Q: The target is the tRNA threonylcarbamoyladenosine biosynthesis protein TsaE from Alphaproteobacteria bacterium MarineAlpha5_Bin5.

Target sequence: MIDQKNNFYNLEDLEIFAKNFIKKLSRGSIVCLKGELGSGKTTFARFIINSIYDSKKISRPISIKSPSFPILLTYDLHGLEIFHYDLYRIKNISELDQLDILENIKNSITLIEWPDLLIKKNFNHDFYLIELIIHNENQRKINIK

Starting binder: MVYDVDLKTLDRFMEEVKRMYEREGGFFMHVKQKGDRYRVKFLPADEELAKRLREAMDKVLRR

Predicted structure:
Amino acid sequence: MIDQKNNFYNLEDLEIFAKNFIKKLSRGSIVCLKGELGSGKTTFARFIINSIYDSKKISRPISIKSPSFPILLTYDLHGLEIFHYDLYRIKNISELDQLDILENIKNSITLIEWPDLLIKKNFNHDFYLIELIIHNENQRKINIK
Amino acid sequence: MVYDVDLKTLDRFMEEVKRMYEREGGFFMHVKQKGDRYRVKFLPADEELAKRLREAMDKVLRR
Repeated sequence: MIDQKNNFYNLEDLEIFAKNFIKKLSRGSIVCLKGELGSGKTTFARFIINSIYDSKKISRPISIKSPSFPILLTYDLHGLEIFHYDLYRIKNISELDQLDILENIKNSITLIEWPDLLIKKNFNHDFYLIELIIHNENQRKINIK
Repeated sequence: MVYDVDLKTLDRFMEEVKRMYEREGGFFMHVKQKGDRYRVKFLPADEELAKRLREAMDKVLRR
């Protein structure tokens, strides 16, 4: 059951949300994370990654770094790869094309922070769009499309 | 150019890479995490940048 009755999430609620959300994910899944700076996109991405490790009964990574251009992070879970991109510093489509994001999708779960430029490119792939909206210091509102 | 490093070394690599990218650009750093080890691959645009990246990362390793 989705516990969306108040639509506001503290940190523990976000973690629980991520644990349930990853049940929808498989090879080829793309998760776009949208929200203002400080909204919790990277924290939510960490919850997703850790939840996937837990679901595979693999010990969580010691540290989940925040990716930033030009640094790209990949997690290898016995042949399943999780790609974690942060496109905040990407200025134009030419730089986006250099990352070859679309070429890596088929056998991976792809997490993309700051996805606007990629979405504008109108890539012909299904994806989840999760928007984190700051409600107050300790709570976020989650929109899913 | 491939390195296999622990978390402490990865942190130092990431700090140096960010500084270099601001000055030079033209490369990516791909980090694959498996357990407590990190496989780091650099994808420079040309050989001169590859040489400078190698020198910088080797310097990080000596510390």

A: Every structure and outcome here is a computed prediction, not a measurement.

Q: Where does the binder's M29W variant land relative to the parent sequence?

A: Below it in predicted binding. M29, in the binder's second strand, makes backbone hydrogen bonds with target P70 and L72 and rests against I71. Tryptophan yields no reliable pose, perhaps because it is too bulky here.

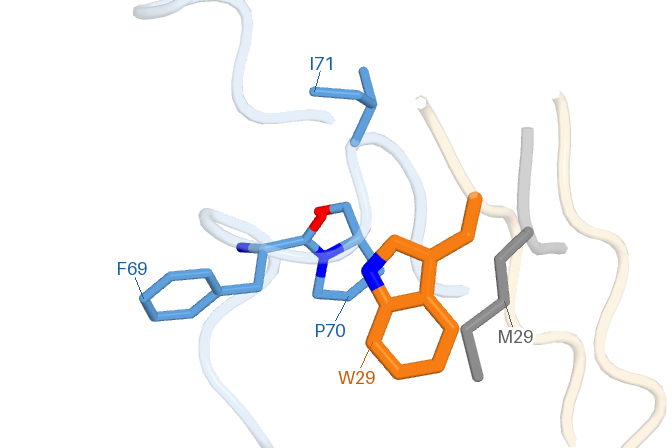
M29W near target F69, P70 and I71, with the old side chain gray, the new one orange and target residues blue. The close-ups each come from a single predicted structure, whose polar contacts are dashed; the text goes by what most predictions agree on, which may be fewer bonds.

Q: Does V17I+K32G disrupt association?

A: No, predicted association is about the same, and the parent sequence stays. Position 17, in the first helix, shifts from target P70 and I71 to F69. Glycine loses K32's salt bridge with target E81, so that bridge may be dispensable, or its loss offset.

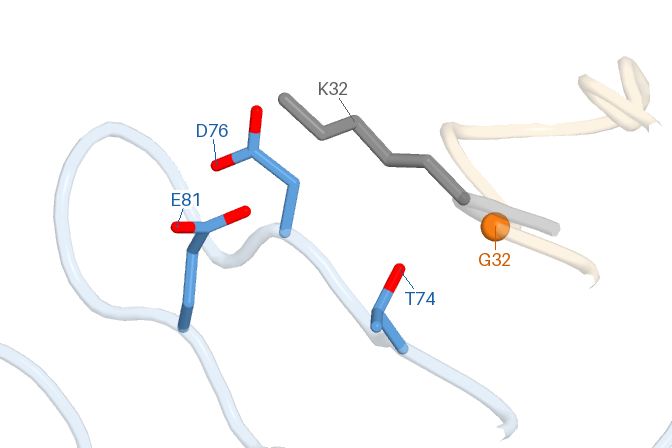
K32G beside target T74, D76 and E81.

Q: Tell me if Y38F+A45K compromises binding.

A: It strengthens predicted binding, and both replacements are kept. In the third strand, Y38 only grazes target S63, whereas phenylalanine meets hydrophobic I62, which binder L7 and Q33 now also reach. Loop position 45 stays off the target, making F38 the likelier contributor, though neither is tried alone.

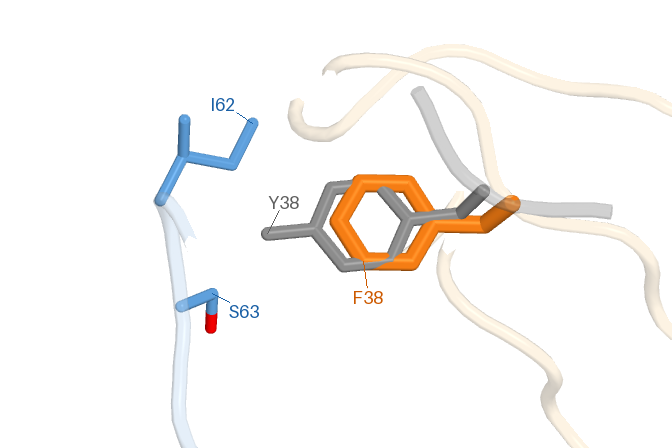
Y38F beside target I62 and S63.

Q: After V31D, does binding go down?

A: Yes, predicted binding goes down. Aspartate keeps the strand's backbone bonds to target L72 and T74 but loses valine's contact with L73. A charge probably suits this hydrophobic spot poorly.

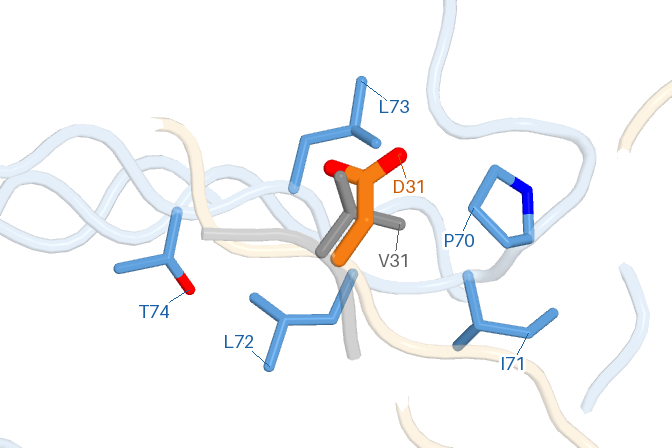
V31D beside target P70 and I71 through T74.

Q: Is F28W+F38V bad news for binding?

A: Yes, predicted binding suffers. On the second strand, W28 adds target I71 and L72 but gives up Q98, while the smaller V38 loses I62. Either replacement could be responsible.

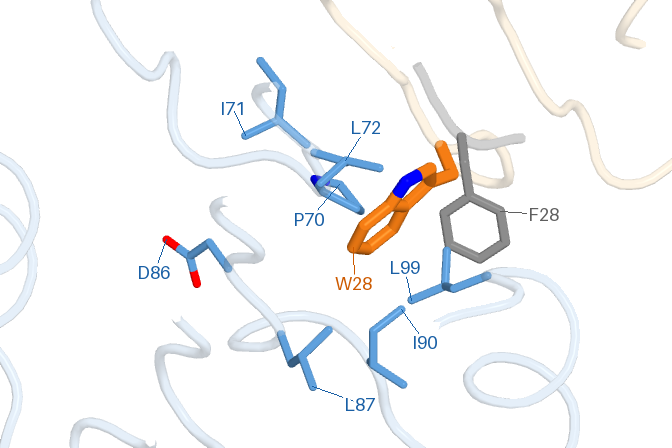
F28W among target P70, I71, L72, I90 and L99.

Q: What would you expect from V17A+F28W+M29I+K34D?

A: Expect weaker binding. A17 and I29 preserve their contacts, but W28 loses target I90 and Q98. Further along that strand, D34 loses K34's contact with target D76, plausibly through charge repulsion. The blame cannot be assigned to one replacement.

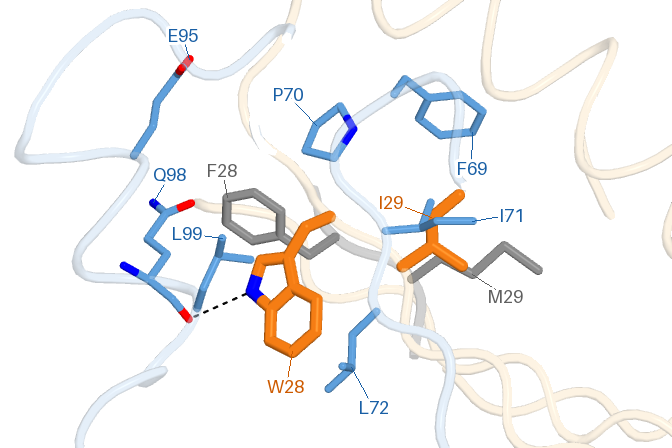
F28W and M29I near target F69, P70, I71, L72, Q98 and L99.

Q: Where does L10M land against the parent sequence?

A: Above it in the prediction, so it is carried forward. This helix position trades a faint contact with target K65 for one with I64. Binder F38 gains I64 and F28 gains I71, although D11 loses its salt bridge with K65. The benefit may come indirectly, through better hydrophobic packing.

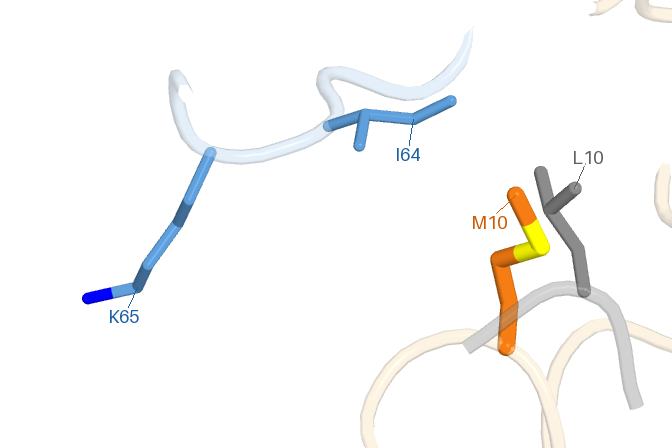
L10M beside target I64 and K65.

Q: Does M20F+F28V+H30R+Q33R disrupt association?

A: Yes, severely: the prediction finds no dependable pose. Helix residue M20 has no steady contact, but the others do. F28 sits among target P70, I71, L72, Y85 and L99, H30 hydrogen-bonds to T74, and Q33 to I62's backbone. Shrinking that ring while adding long, charged arginines may be too much for the strand.

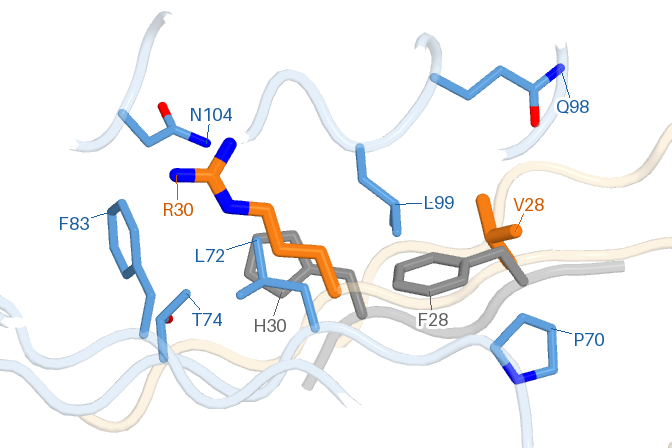
F28V and H30R near target P70, L72, T74 and L99.

Q: Tell me if D11N+K18S+E22D+K32R compromises binding.

A: It doesn't; predicted binding strengthens, and all four join the parent sequence. Along the helix, N11 brushes target I64 and K65, S18 adds a hydrogen bond to S68, and D22 forms a new salt bridge with R89. R32 retains lysine's bridge with target E81. The new polar pairings plausibly help, though none is isolated.

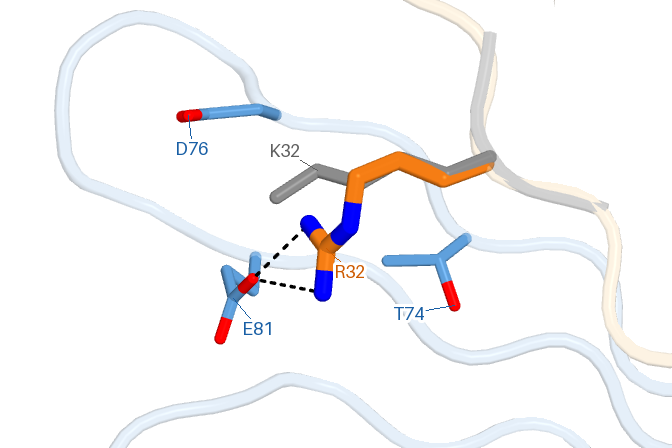
K32R beside target T74, D76 and E81.

Q: After N11R+E15D+S18D+M29K, does binding go down?

A: Yes, predicted binding falls sharply, with no credible pose. In the parent sequence, N11 and E15 lie by target K65, S18 bonds to S68, and M29 lies against F69 and I71. Arginine might repel K65, and lysine would bring charge into a hydrophobic patch, but the effects cannot be separated.

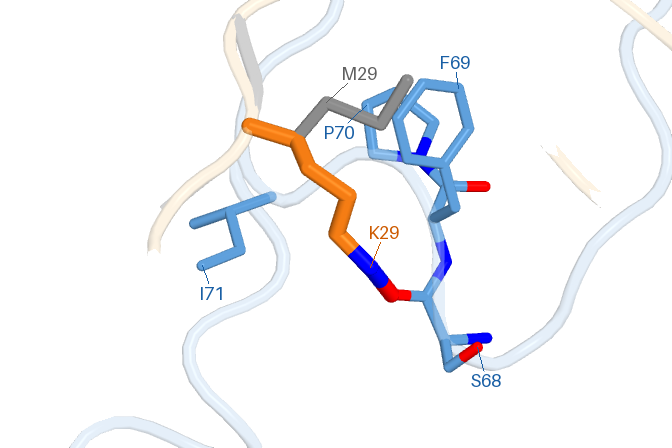
M29K near target S68, F69, P70 and I71.

Q: Is Q33V bad news for binding?

A: No, predicted binding rises, and valine is kept. It gives up glutamine's contacts with target P61 and I62, retains the backbone bond to T74 and settles against Y75. Valine favors strands, which may add to the benefit of this nonpolar contact.

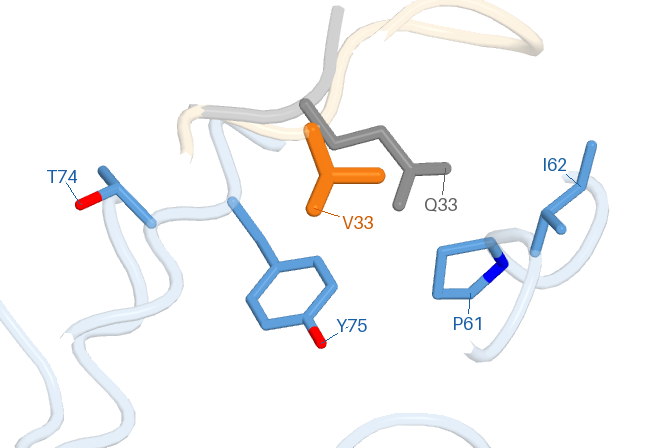
Q33V among target P61, I62, T74 and Y75.

Q: What would you expect from Y21Q?

A: Expect much weaker binding. From the helix, Y21 lies against target F69, P70 and R89, and glutamine retains only R89. Binder M29 also loses its backbone bond to P70, suggesting that the ring steadies the neighboring strand pairing.

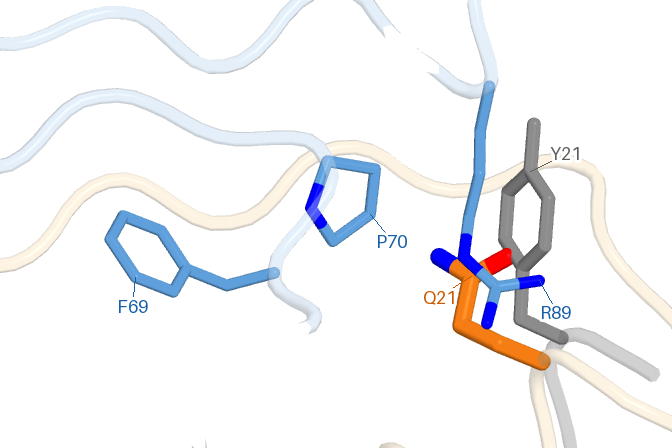
Y21Q beside target F69, P70 and R89.

Q: Where does D22T+F28Y+V31S+R32N land?

A: Far below the parent sequence in predicted binding. T22 loses the salt bridge with target R89, Y28 loses I71, L72 and Y85, and S31 loses I71 and L73. N32 exchanges the E81 bridge for hydrogen bonds to T74. The thinner hydrophobic contact is a plausible cause, though not isolated.

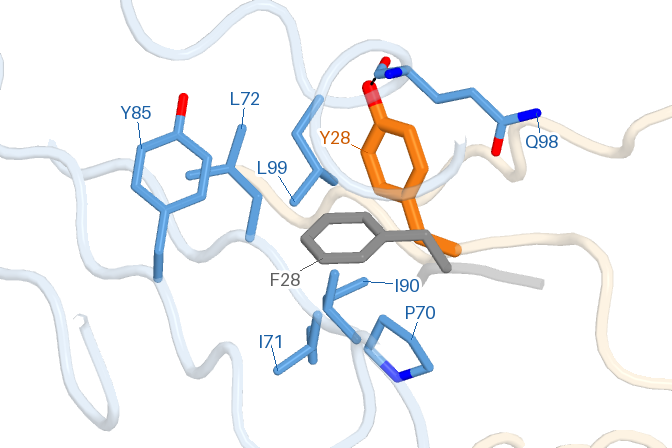
F28Y among target P70, I71, L72, Y85 and L99.

Q: Does Y21F+R32N disrupt association?

A: No, predicted association is roughly unchanged, and the parent sequence stays. F21 keeps tyrosine's contacts with target F69, P70 and R89, so the hydroxyl seems unnecessary. N32 again trades the E81 bridge for bonds to T74, which suggests that the previous step's loss comes mainly from its other replacements.

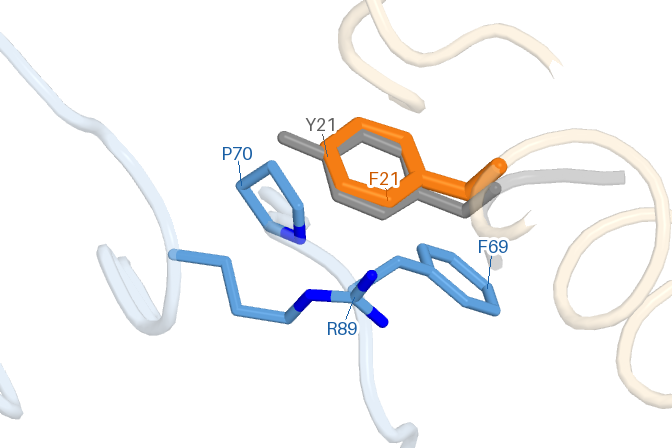
Y21F beside target F69, P70 and R89.

Q: Tell me if M14F+K51R compromises binding.

A: Yes, predicted binding is compromised. In the first helix, F14 meets the same target residues as methionine: I64, P67, F69 and I71. Position 51, in the second helix, stays off the target. Binder M10 loses I64, but the contacts otherwise leave the drop unexplained.

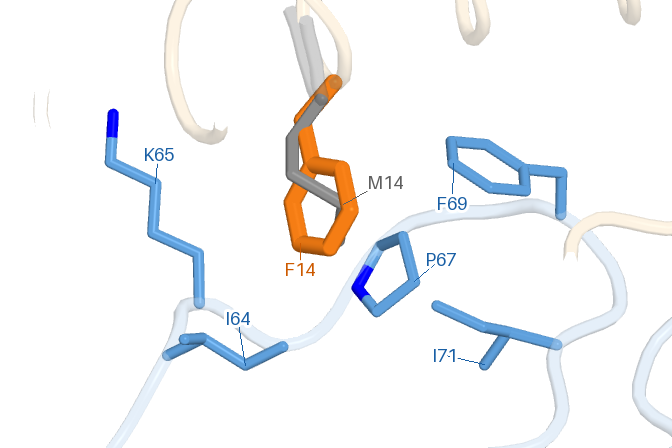
M14F among target I64, K65, P67, F69 and I71.

Q: After E15D+Y21F+L43K+P44A, does binding go down?

A: No, predicted binding goes up, and all four are kept. D15 preserves the salt bridge with target K65, and F21 the ring contacts. In the third strand, L43 only skims target L99, whereas K43 lies against it and forms a salt bridge and a hydrogen bond with D100. A44 lightly touches L99. K43 is the likeliest contributor, though this step does not isolate it.

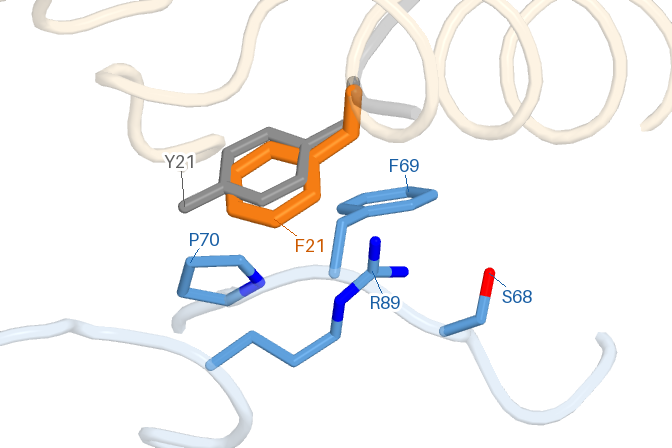
Y21F near target S68, F69, P70 and R89.

Q: Which design is best overall?

A: That last one, which is predicted to bind far better than the start and has a confidently modelled interface.

Final binder: MVYDVDLKTMNRFMDEVSRMFDREGGFFMHVRVKGDRFRVKFKAKDEELAKRLREAMDKVLRR

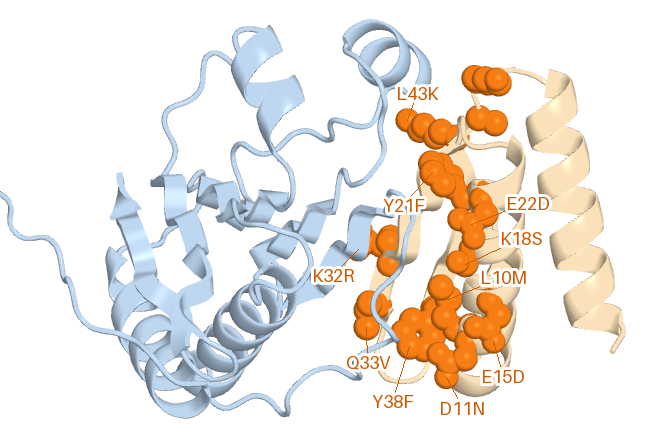
The final complex, with the target pale blue, the binder pale orange and side chains that differ from the start as orange spheres.

Q: What does this target want from a binder?

A: The predictions favor a strand, binder residues 29 to 33, whose backbone pairs with target P70, L72 and T74. It carries hydrophobic side chains: methionine at 29, valine at 31 and 33, and phenylalanine just before it at 28. H30 adds a hydrogen bond to target T74.

From the helix, they favor an aromatic ring at 21 against target F69 and P70, and methionine at 10 and 14 near I64. Binder F38 covers target I62 and I64. Around this core, the favored designs pair binder D15 with target K65, S18 with S68, D22 with R89 and K43 with D100, though none of these pairings is tested alone. Position 32 appears tolerant.

The clearest things to avoid are tryptophan at 29, aspartate at 31 and glutamine at 21, each of which weakens predicted binding by itself. Replacing binder F28 or M14 also fares poorly, but only ever alongside other replacements.